# Reading a minibinder's interface with BolA, mutation by mutation

A lone tyrosine stands among the histidines, arginines and small nonpolar side chains of a site built from helices, strands and loops. The site belongs to our target, the stress-induced morphogen BolA from Pseudomonadota.

Target sequence: MTTIDQIRERLAVLDPVSVEIDDDSALHAGHAGARSGGGHYRLTIVAECFQGKNTVARHRLVYDALGDLMRTRVHALAVRALTADEA

The starting design is a helical minibinder of 92 residues: SEREAVAREVKRKILEALKEAIEKIAEVLREGLISEEEFEKFRAELEENAEVILEANMDDLSIDEMLELLQIAQKNISNFLNDVLQEIKEAQ

Folding the sequences together gives this model.
Amino acid sequence: MTTIDQIRERLAVLDPVSVEIDDDSALHAGHAGARSGGGHYRLTIVAECFQGKNTVARHRLVYDALGDLMRTRVHALAVRALTADEA
Amino acid sequence: SEREAVAREVKRKILEALKEAIEKIAEVLREGLISEEEFEKFRAELEENAEVILEANMDDLSIDEMLELLQIAQKNISNFLNDVLQEIKEAQ
Repeated sequence: MTTIDQIRERLAVLDPVSVEIDDDSALHAGHAGARSGGGHYRLTIVAECFQGKNTVARHRLVYDALGDLMRTRVHALAVRALTADEA
Repeated sequence: SEREAVAREVKRKILEALKEAIEKIAEVLREGLISEEEFEKFRAELEENAEVILEANMDDLSIDEMLELLQIAQKNISNFLNDVLQEIKEAQ
């Protein structure tokens, strides 16, 4: 199971309308299999649970859903957490 | 106001951390350890990460939440930089 698969599985608890995950560092493109997972991810997630929440509260929801992945597999995460109206 | 001053300082510190991280990667480029294409990809990723946070609406954040956002941004930038530097070191 890839790290991206794990991230998607964890984010399912937020009941998202959509989840886009990029693991596209240049070093990973040139070193397939050199490291387990990428470590740097860009996430765009659309979910109704973000309605009425500020940026920090939305980030907390995402980080809480990812749990221990944030300490082990995810070294940097750019989060764009949106409602459907904002997407 | 005090909140507006904190918001400006948080954005300034994020931009400063971004500039410092980009300069460290630019040093690696100048040493010939990565290509210009790799540098541009790293710079774009760093800038996109910072842009998401810099565009955040600070008006609905408490001062504590603004400081938390700063820590999130600084940690993301630092972790990205460390991953890049570590991978370059391992490739040598």

Every structure here is predicted, and every binding outcome is computed from it rather than measured. Each variant is made from the best design so far, called the template, and compared with it. Mutations are always in the binder, and they carry forward only when a variant becomes the template.

## 1. Glu38 and Ile72

Phenylalanine in place of Glu38, with glutamine in place of Ile72, is expected to lower affinity for the target. Helix 2 trades a charge for an aromatic ring, while helix 3 gains a polar amide. Neither design docks reliably, so contacts cannot tell us which mutation matters.

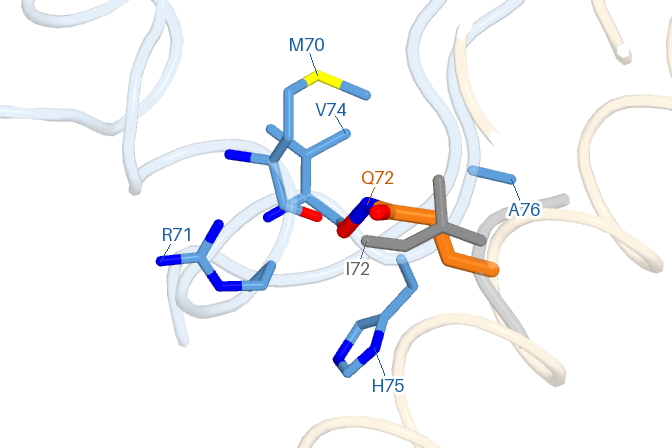
Glutamine (orange) in place of Ile72 (gray) near target Met70, Val74 and His75 (blue), with the old binder laid onto the new pose. Each close-up shows one of several predicted models, with close polar atoms joined by dashes; the text goes by what most predictions agree on, which may be fewer bonds.

## 2. Ile72 and Glu87

Valine in place of Ile72 and tyrosine in place of Glu87 together push predicted binding downward. Both sit on helix 3, where one side chain shortens and the other becomes bulky and neutral. The binder's placement remains uncertain, and so does the cause.

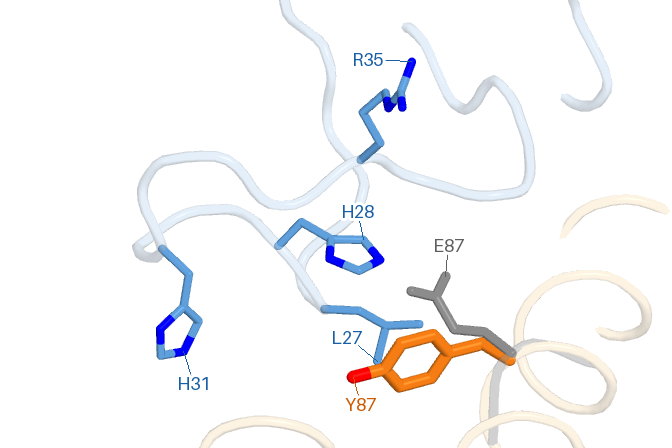
Tyrosine in place of Glu87, with target Leu27, His28, His31 and Arg35.

## 3. Phe80

With tyrosine in place of Phe80, predicted affinity is neither clearly gained nor lost. This helix 3 residue keeps its ring and adds a hydroxyl. The tyrosine rests against target His40, but the template offers no dependable pose for comparison. The starting design stays on.

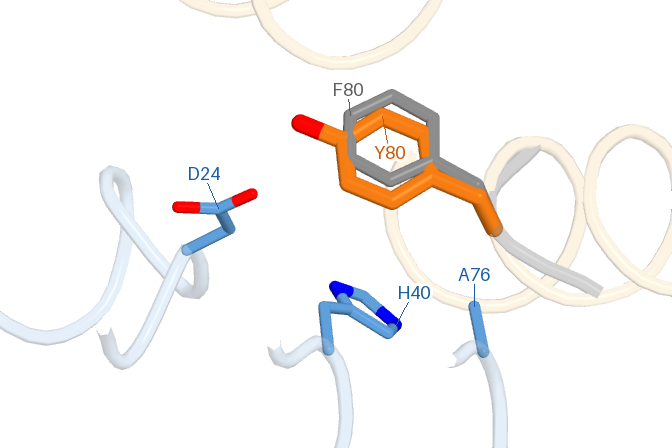
Tyrosine in place of Phe80, with target Asp24, His40 and Ala76.

## 4. Leu69 and Ile72

With aspartate in place of Leu69 and methionine in place of Ile72, interaction is predicted to be disfavoured. Aspartate is charged and a poorer helix former than leucine, so it may unsettle helix 3. Without a trustworthy pose or separate variants, though, methionine is also a suspect.

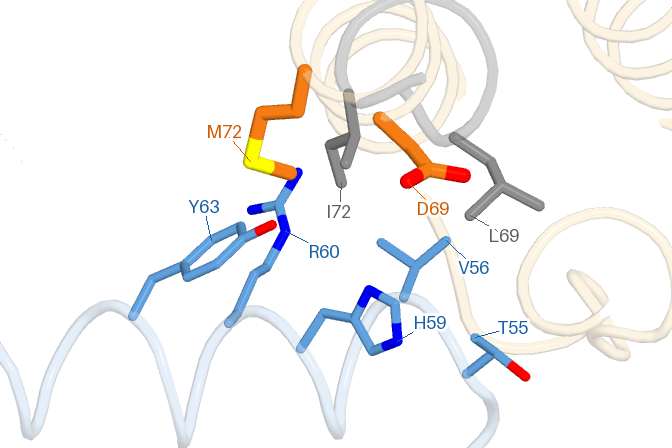
Aspartate in place of Leu69 and methionine in place of Ile72, with target Thr55, Val56, His59 and Tyr63.

## 5. Glu68

Aspartate in place of Glu68 is expected to lower affinity. This helix 3 mutation keeps the negative charge and shortens the side chain by one carbon. Reach or helix stability may therefore matter, although neither complex is defined well enough to say.

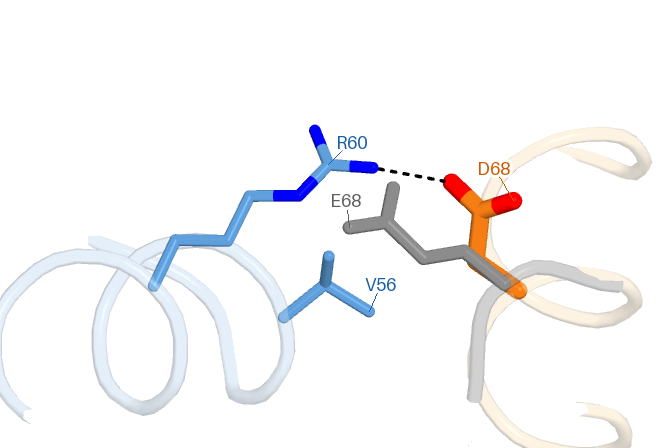
Aspartate in place of Glu68, with target Val56 and Arg60.

## 6. Asp60

Basically, leucine in place of Asp60 pushes modelled binding downward. The residue lies in the loop before helix 3, and aspartate often suits turns better than leucine does. That is only a possible explanation, since there are no reliable contacts to inspect.

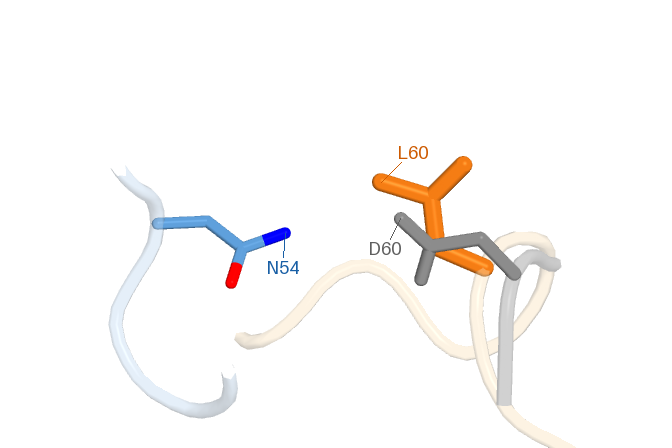
Leucine in place of Asp60 near target Asn54, with the old binder laid onto the new pose.

## 7. Asn57 and Asn76

As a result of glutamine in place of Asn57 and glycine in place of Asn76, predicted affinity is lost. The first lengthens a loop side chain, and the second removes an amide from helix 3 and may loosen it. Docking is again too uncertain to explain the result.

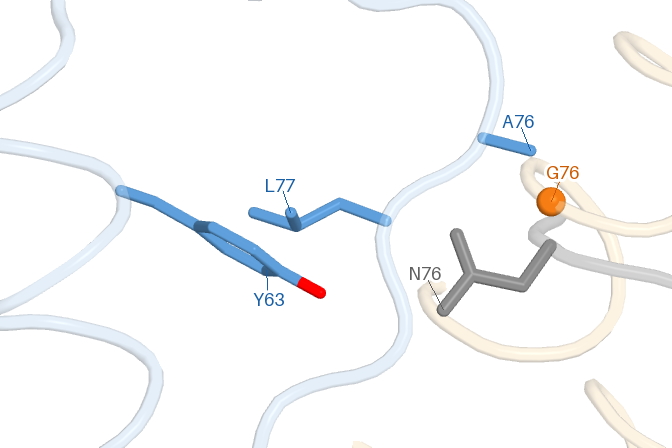
Glycine in place of Asn76, with target Tyr63, Ala76 and Leu77.

## 8. Asn76 and Glu87

With threonine in place of Asn76 and leucine in place of Glu87, the computed interaction is roughly unaffected. Both are on helix 3. A tie between two designs that lack a settled pose says little about what these positions need, and neither mutation is kept.

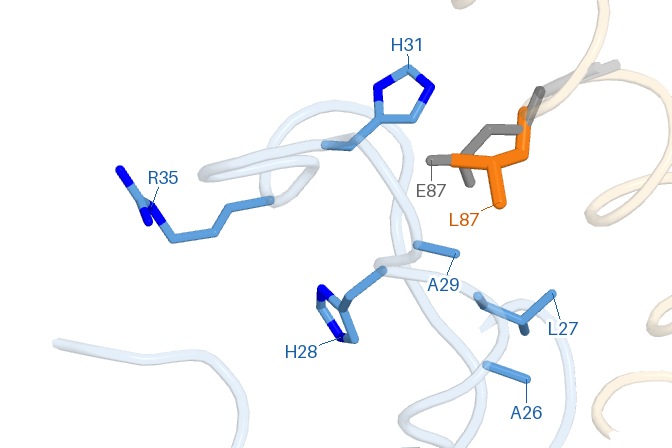
Leucine in place of Glu87, with target Leu27, His28, His31 and Arg35.

## 9. Ile88

Leucine in place of Ile88 is expected to leave affinity about where it is. The swap, near the end of helix 3, changes branching while preserving size and nonpolar character. The binder still finds no convincing placement, and the starting design remains the template.

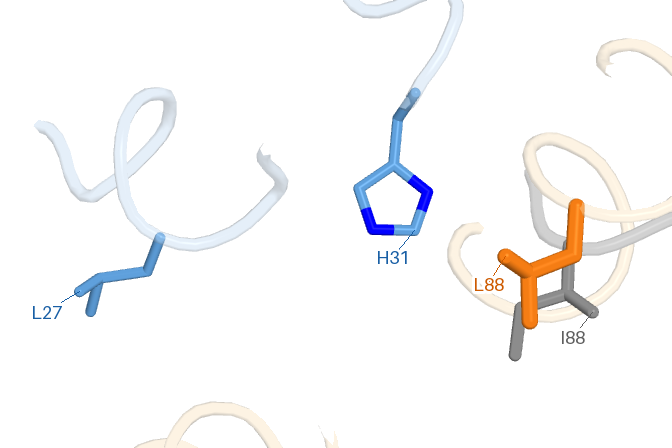
Leucine in place of Ile88, with target Leu27 and His31.

## 10. Phe42

Isoleucine in place of Phe42 pushes predicted binding upward. The binder now has a pose whose contacts can be read, yet Ile42, on helix 2, makes no consistent contact with the target. The benefit is probably indirect: a smaller nonpolar side chain may let the binder's helices settle into a more suitable shape. This variant becomes the template.

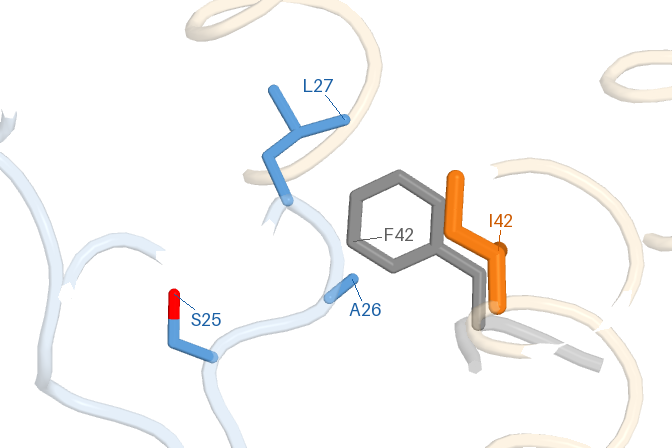
Isoleucine in place of Phe42, with target Ser25, Ala26 and Leu27.

## 11. Glu45 and Ala56

As a result of glycine in place of Glu45 and leucine in place of Ala56, a great deal of predicted affinity is lost. In the template, Glu45 on helix 2 presses against target Asp24, bringing like charges together, while Ala56 in the loop nestles against target Thr55.

The variant no longer docks reliably. Leucine may be too large for the space beside Thr55, or glycine may weaken the helix. This pair alone cannot separate the two.

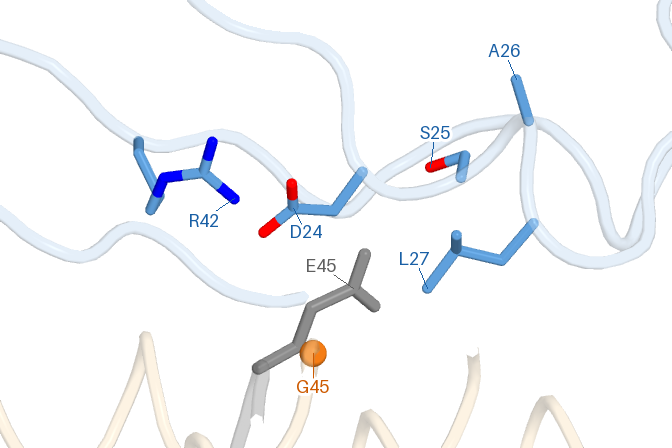
Glycine in place of Glu45, with target Asp24, Ala26 and Arg42.

## 12. Glu45 and Phe80

With glycine in place of Glu45 and leucine in place of Phe80, interaction is predicted to be strongly favoured. Gly45 only grazes target Asp24, and the like-charge pairing is gone. Leu80 lies against target His40, as phenylalanine does in the template. Elsewhere, binder Glu48 switches its salt bridge from target Arg42 to Arg80, and binder Leu69 gains contact with target Thr55.

Less repulsion and a better fit at His40 are both plausible, so neither mutation gets sole credit. Since glycine is acceptable here, Leu56 looks the likelier problem in variant 11. Gly45 and Leu80 join Ile42 in the template.

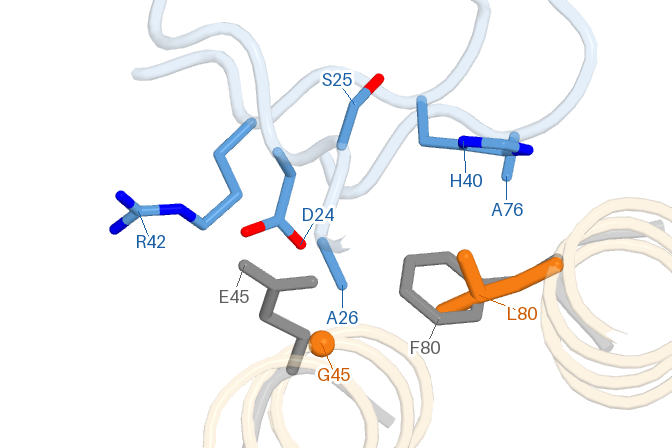
Glycine in place of Glu45 and leucine in place of Phe80, with target Asp24, His40, Arg42 and Ala76.

## 13. Asn79

Histidine in place of Asn79 is expected to lower affinity sharply. On helix 3, Asn79 both leans on target His75 and hydrogen bonds to its backbone. Histidine keeps the bond but loses the packing.

The changes spread. Binder Glu68 and Ile72 lose their packing against target Val56 and His59, respectively, and binder Glu48 moves from target Arg80 back to Arg42, close to the target's negative Asp24. Accommodating the larger ring seems to shift the wider interface.

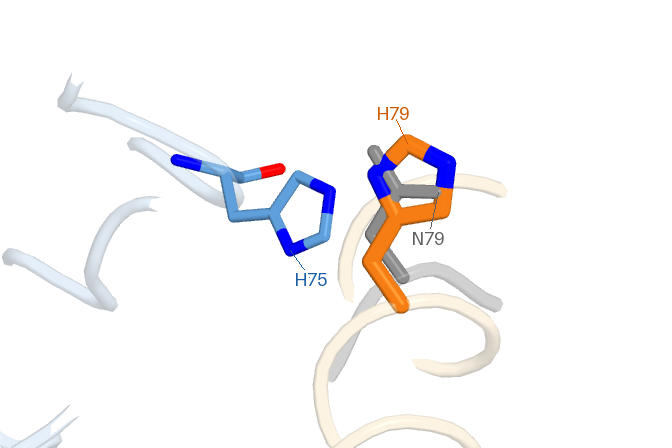
Histidine in place of Asn79, with target His75.

## 14. Ile53 and Leu61

Glutamine in place of Ile53 and tyrosine in place of Leu61 push modelled binding steeply downward. In the template, Ile53 on helix 2 just brushes target His59, and Leu61 in the loop sits against target Asn54. The variant has no dependable pose. Glutamine could disturb the binder's own nonpolar packing, tyrosine could crowd Asn54, or both.

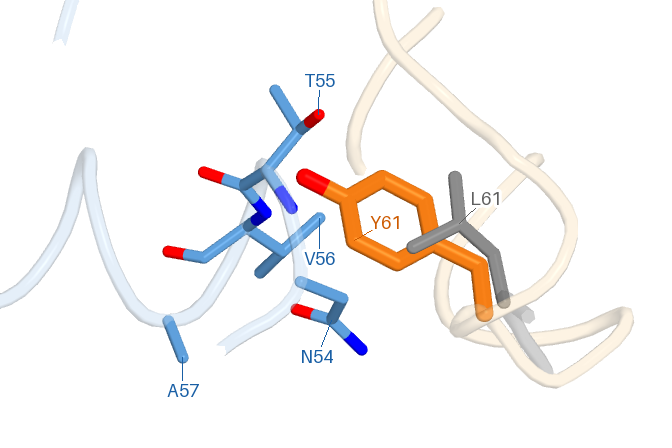
Tyrosine in place of Leu61 near target Asn54, Thr55 and Val56, with the variant laid onto the earlier design's pose.

## 15. Asn49

As a result of leucine in place of Asn49, predicted affinity is gained. From helix 2, asparagine only skims target Ala76, Leu77 and Ala78, whereas leucine settles against them. This stretch of strand is nonpolar, so it probably suits a hydrocarbon side chain better than an amide that must give up water to be buried. Leu49 enters the template.

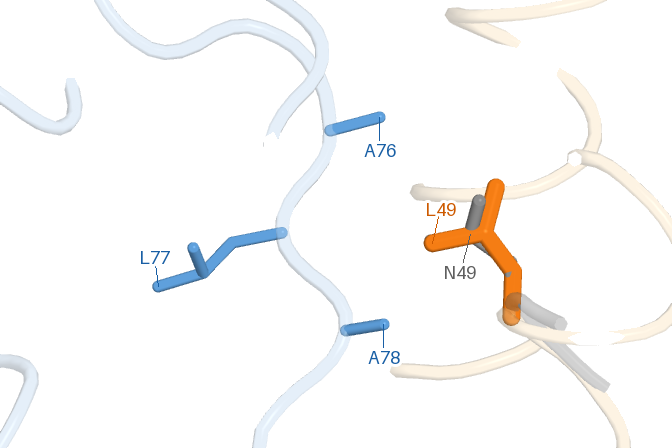
Leucine in place of Asn49, with target Ala76, Leu77 and Ala78.

## 16. Glu51

With aspartate in place of Glu51, the predicted interaction is essentially unaffected. Glu51 on helix 2 has only a glancing contact with target Arg80, and the shorter aspartate has no lasting partner on the target. That contact appears to contribute little. The template keeps glutamate.

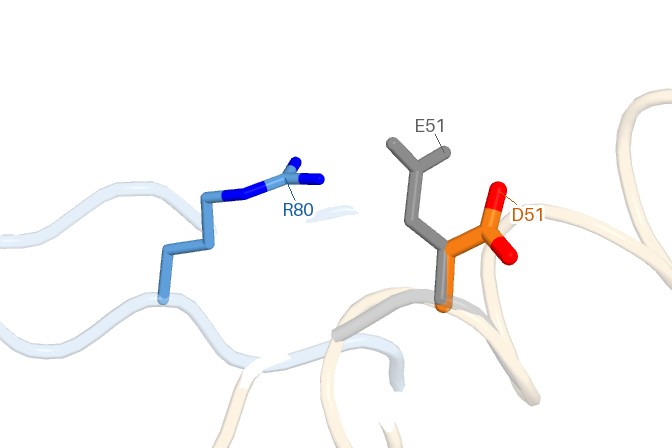
Aspartate in place of Glu51, with target Arg80.

## 17. Glu38

Glutamine in place of Glu38 is expected to leave affinity largely intact. This helix 2 residue shifts its packing from target His28 to neighbouring Leu27. The side chains are similar in size, which suggests that the negative charge is dispensable here. The template is unchanged.

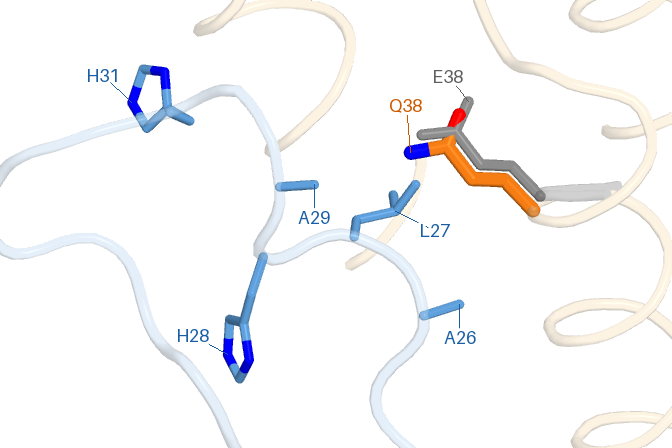
Glutamine in place of Glu38, with target Leu27, His28 and His31.

## 18. Glu38 and Ile42

Tyrosine in place of Glu38 and phenylalanine in place of Ile42 push computed binding far downward. Position 38 exchanges target His28 for Leu27 and His31. Ile42 lightly touches target Leu27 in this template, while Phe42 holds no persistent contact. Binder Leu69 also loses its packing against target Thr55.

Restoring phenylalanine reverses variant 10, making it a likely contributor, though tyrosine may share the cost.

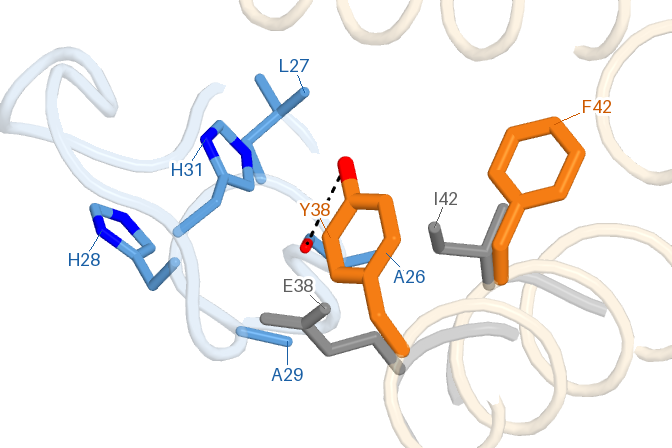
Tyrosine in place of Glu38 and phenylalanine in place of Ile42, with target Leu27, His28 and His31.

## 19. Asp83

As a result of histidine in place of Asp83, predicted affinity is lost. Asp83 on helix 3 tucks against target His40 and hydrogen bonds to both His40 and His75. Histidine instead rests on target Gly38 and bonds to its backbone. A compact carboxylate seems the better partner for the target's histidines, and a new contact between binder Leu61 and target Val56 does not make up the difference.

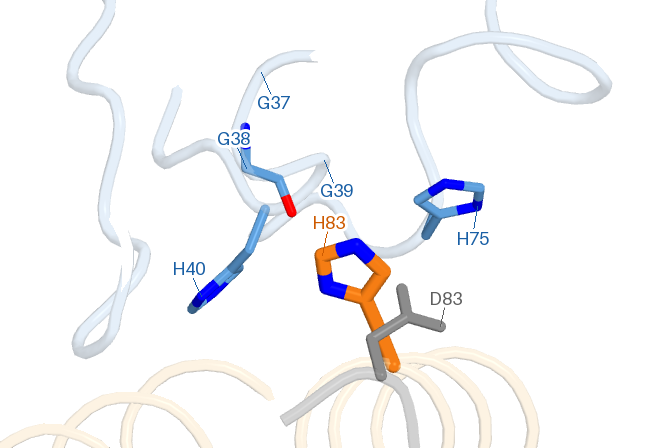
Histidine in place of Asp83, with target Gly38, His40 and His75.

## What BolA wants from a binder

The best design overall is variant 15: SEREAVAREVKRKILEALKEAIEKIAEVLREGLISEEEFEKIRAGLEELAEVILEANMDDLSIDEMLELLQIAQKNISNLLNDVLQEIKEAQ

It carries Ile42, Gly45, Leu49 and Leu80, ranks far above the start in predicted binding, and has a confidently modelled interface.

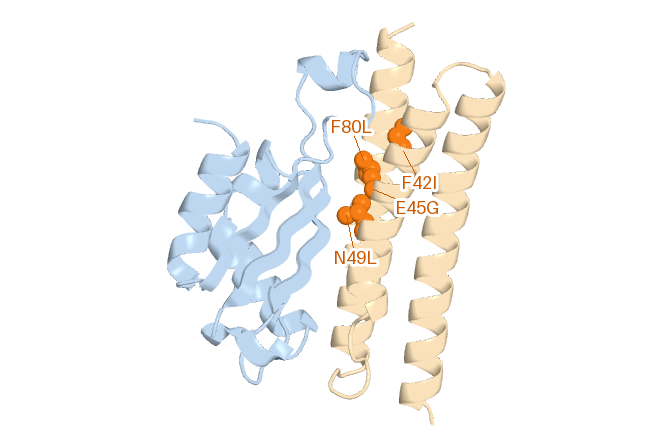
The final complex, with the target pale blue, the binder pale orange and the side chains that differ from the start as orange spheres.

Along the target's strands, the predictions favour medium-sized nonpolar side chains: binder Leu49 and Val52 cover the stretch from Ala76 to Arg80, and binder Leu80 meets His40. They also favour compact hydrogen bonding groups, with binder Asn79 at the backbone of target His75 and binder Asp83 linking target His40 and His75.

On the target's helix, binder Ala56, Leu69 and Ile72 cover Thr55, Val56, His59 and that lone tyrosine, Tyr63, while binder Asp60, Leu61 and Glu65 hold nearby target Asn54. Glutamates answer the target's arginines, with binder Glu48 and Glu55 at Arg80 and binder Glu68 at Arg60. Most of these roles are read from the model without a single mutation to test them.

The predictions favour isoleucine over phenylalanine at binder position 42 and, at least alongside Leu80, glycine over glutamate opposite target Asp24. They argue against histidine at binder positions 79 and 83 and against shortening Glu68. More tentatively, because the evidence comes from paired mutations, they also discourage extra bulk at binder loop positions 56 and 61.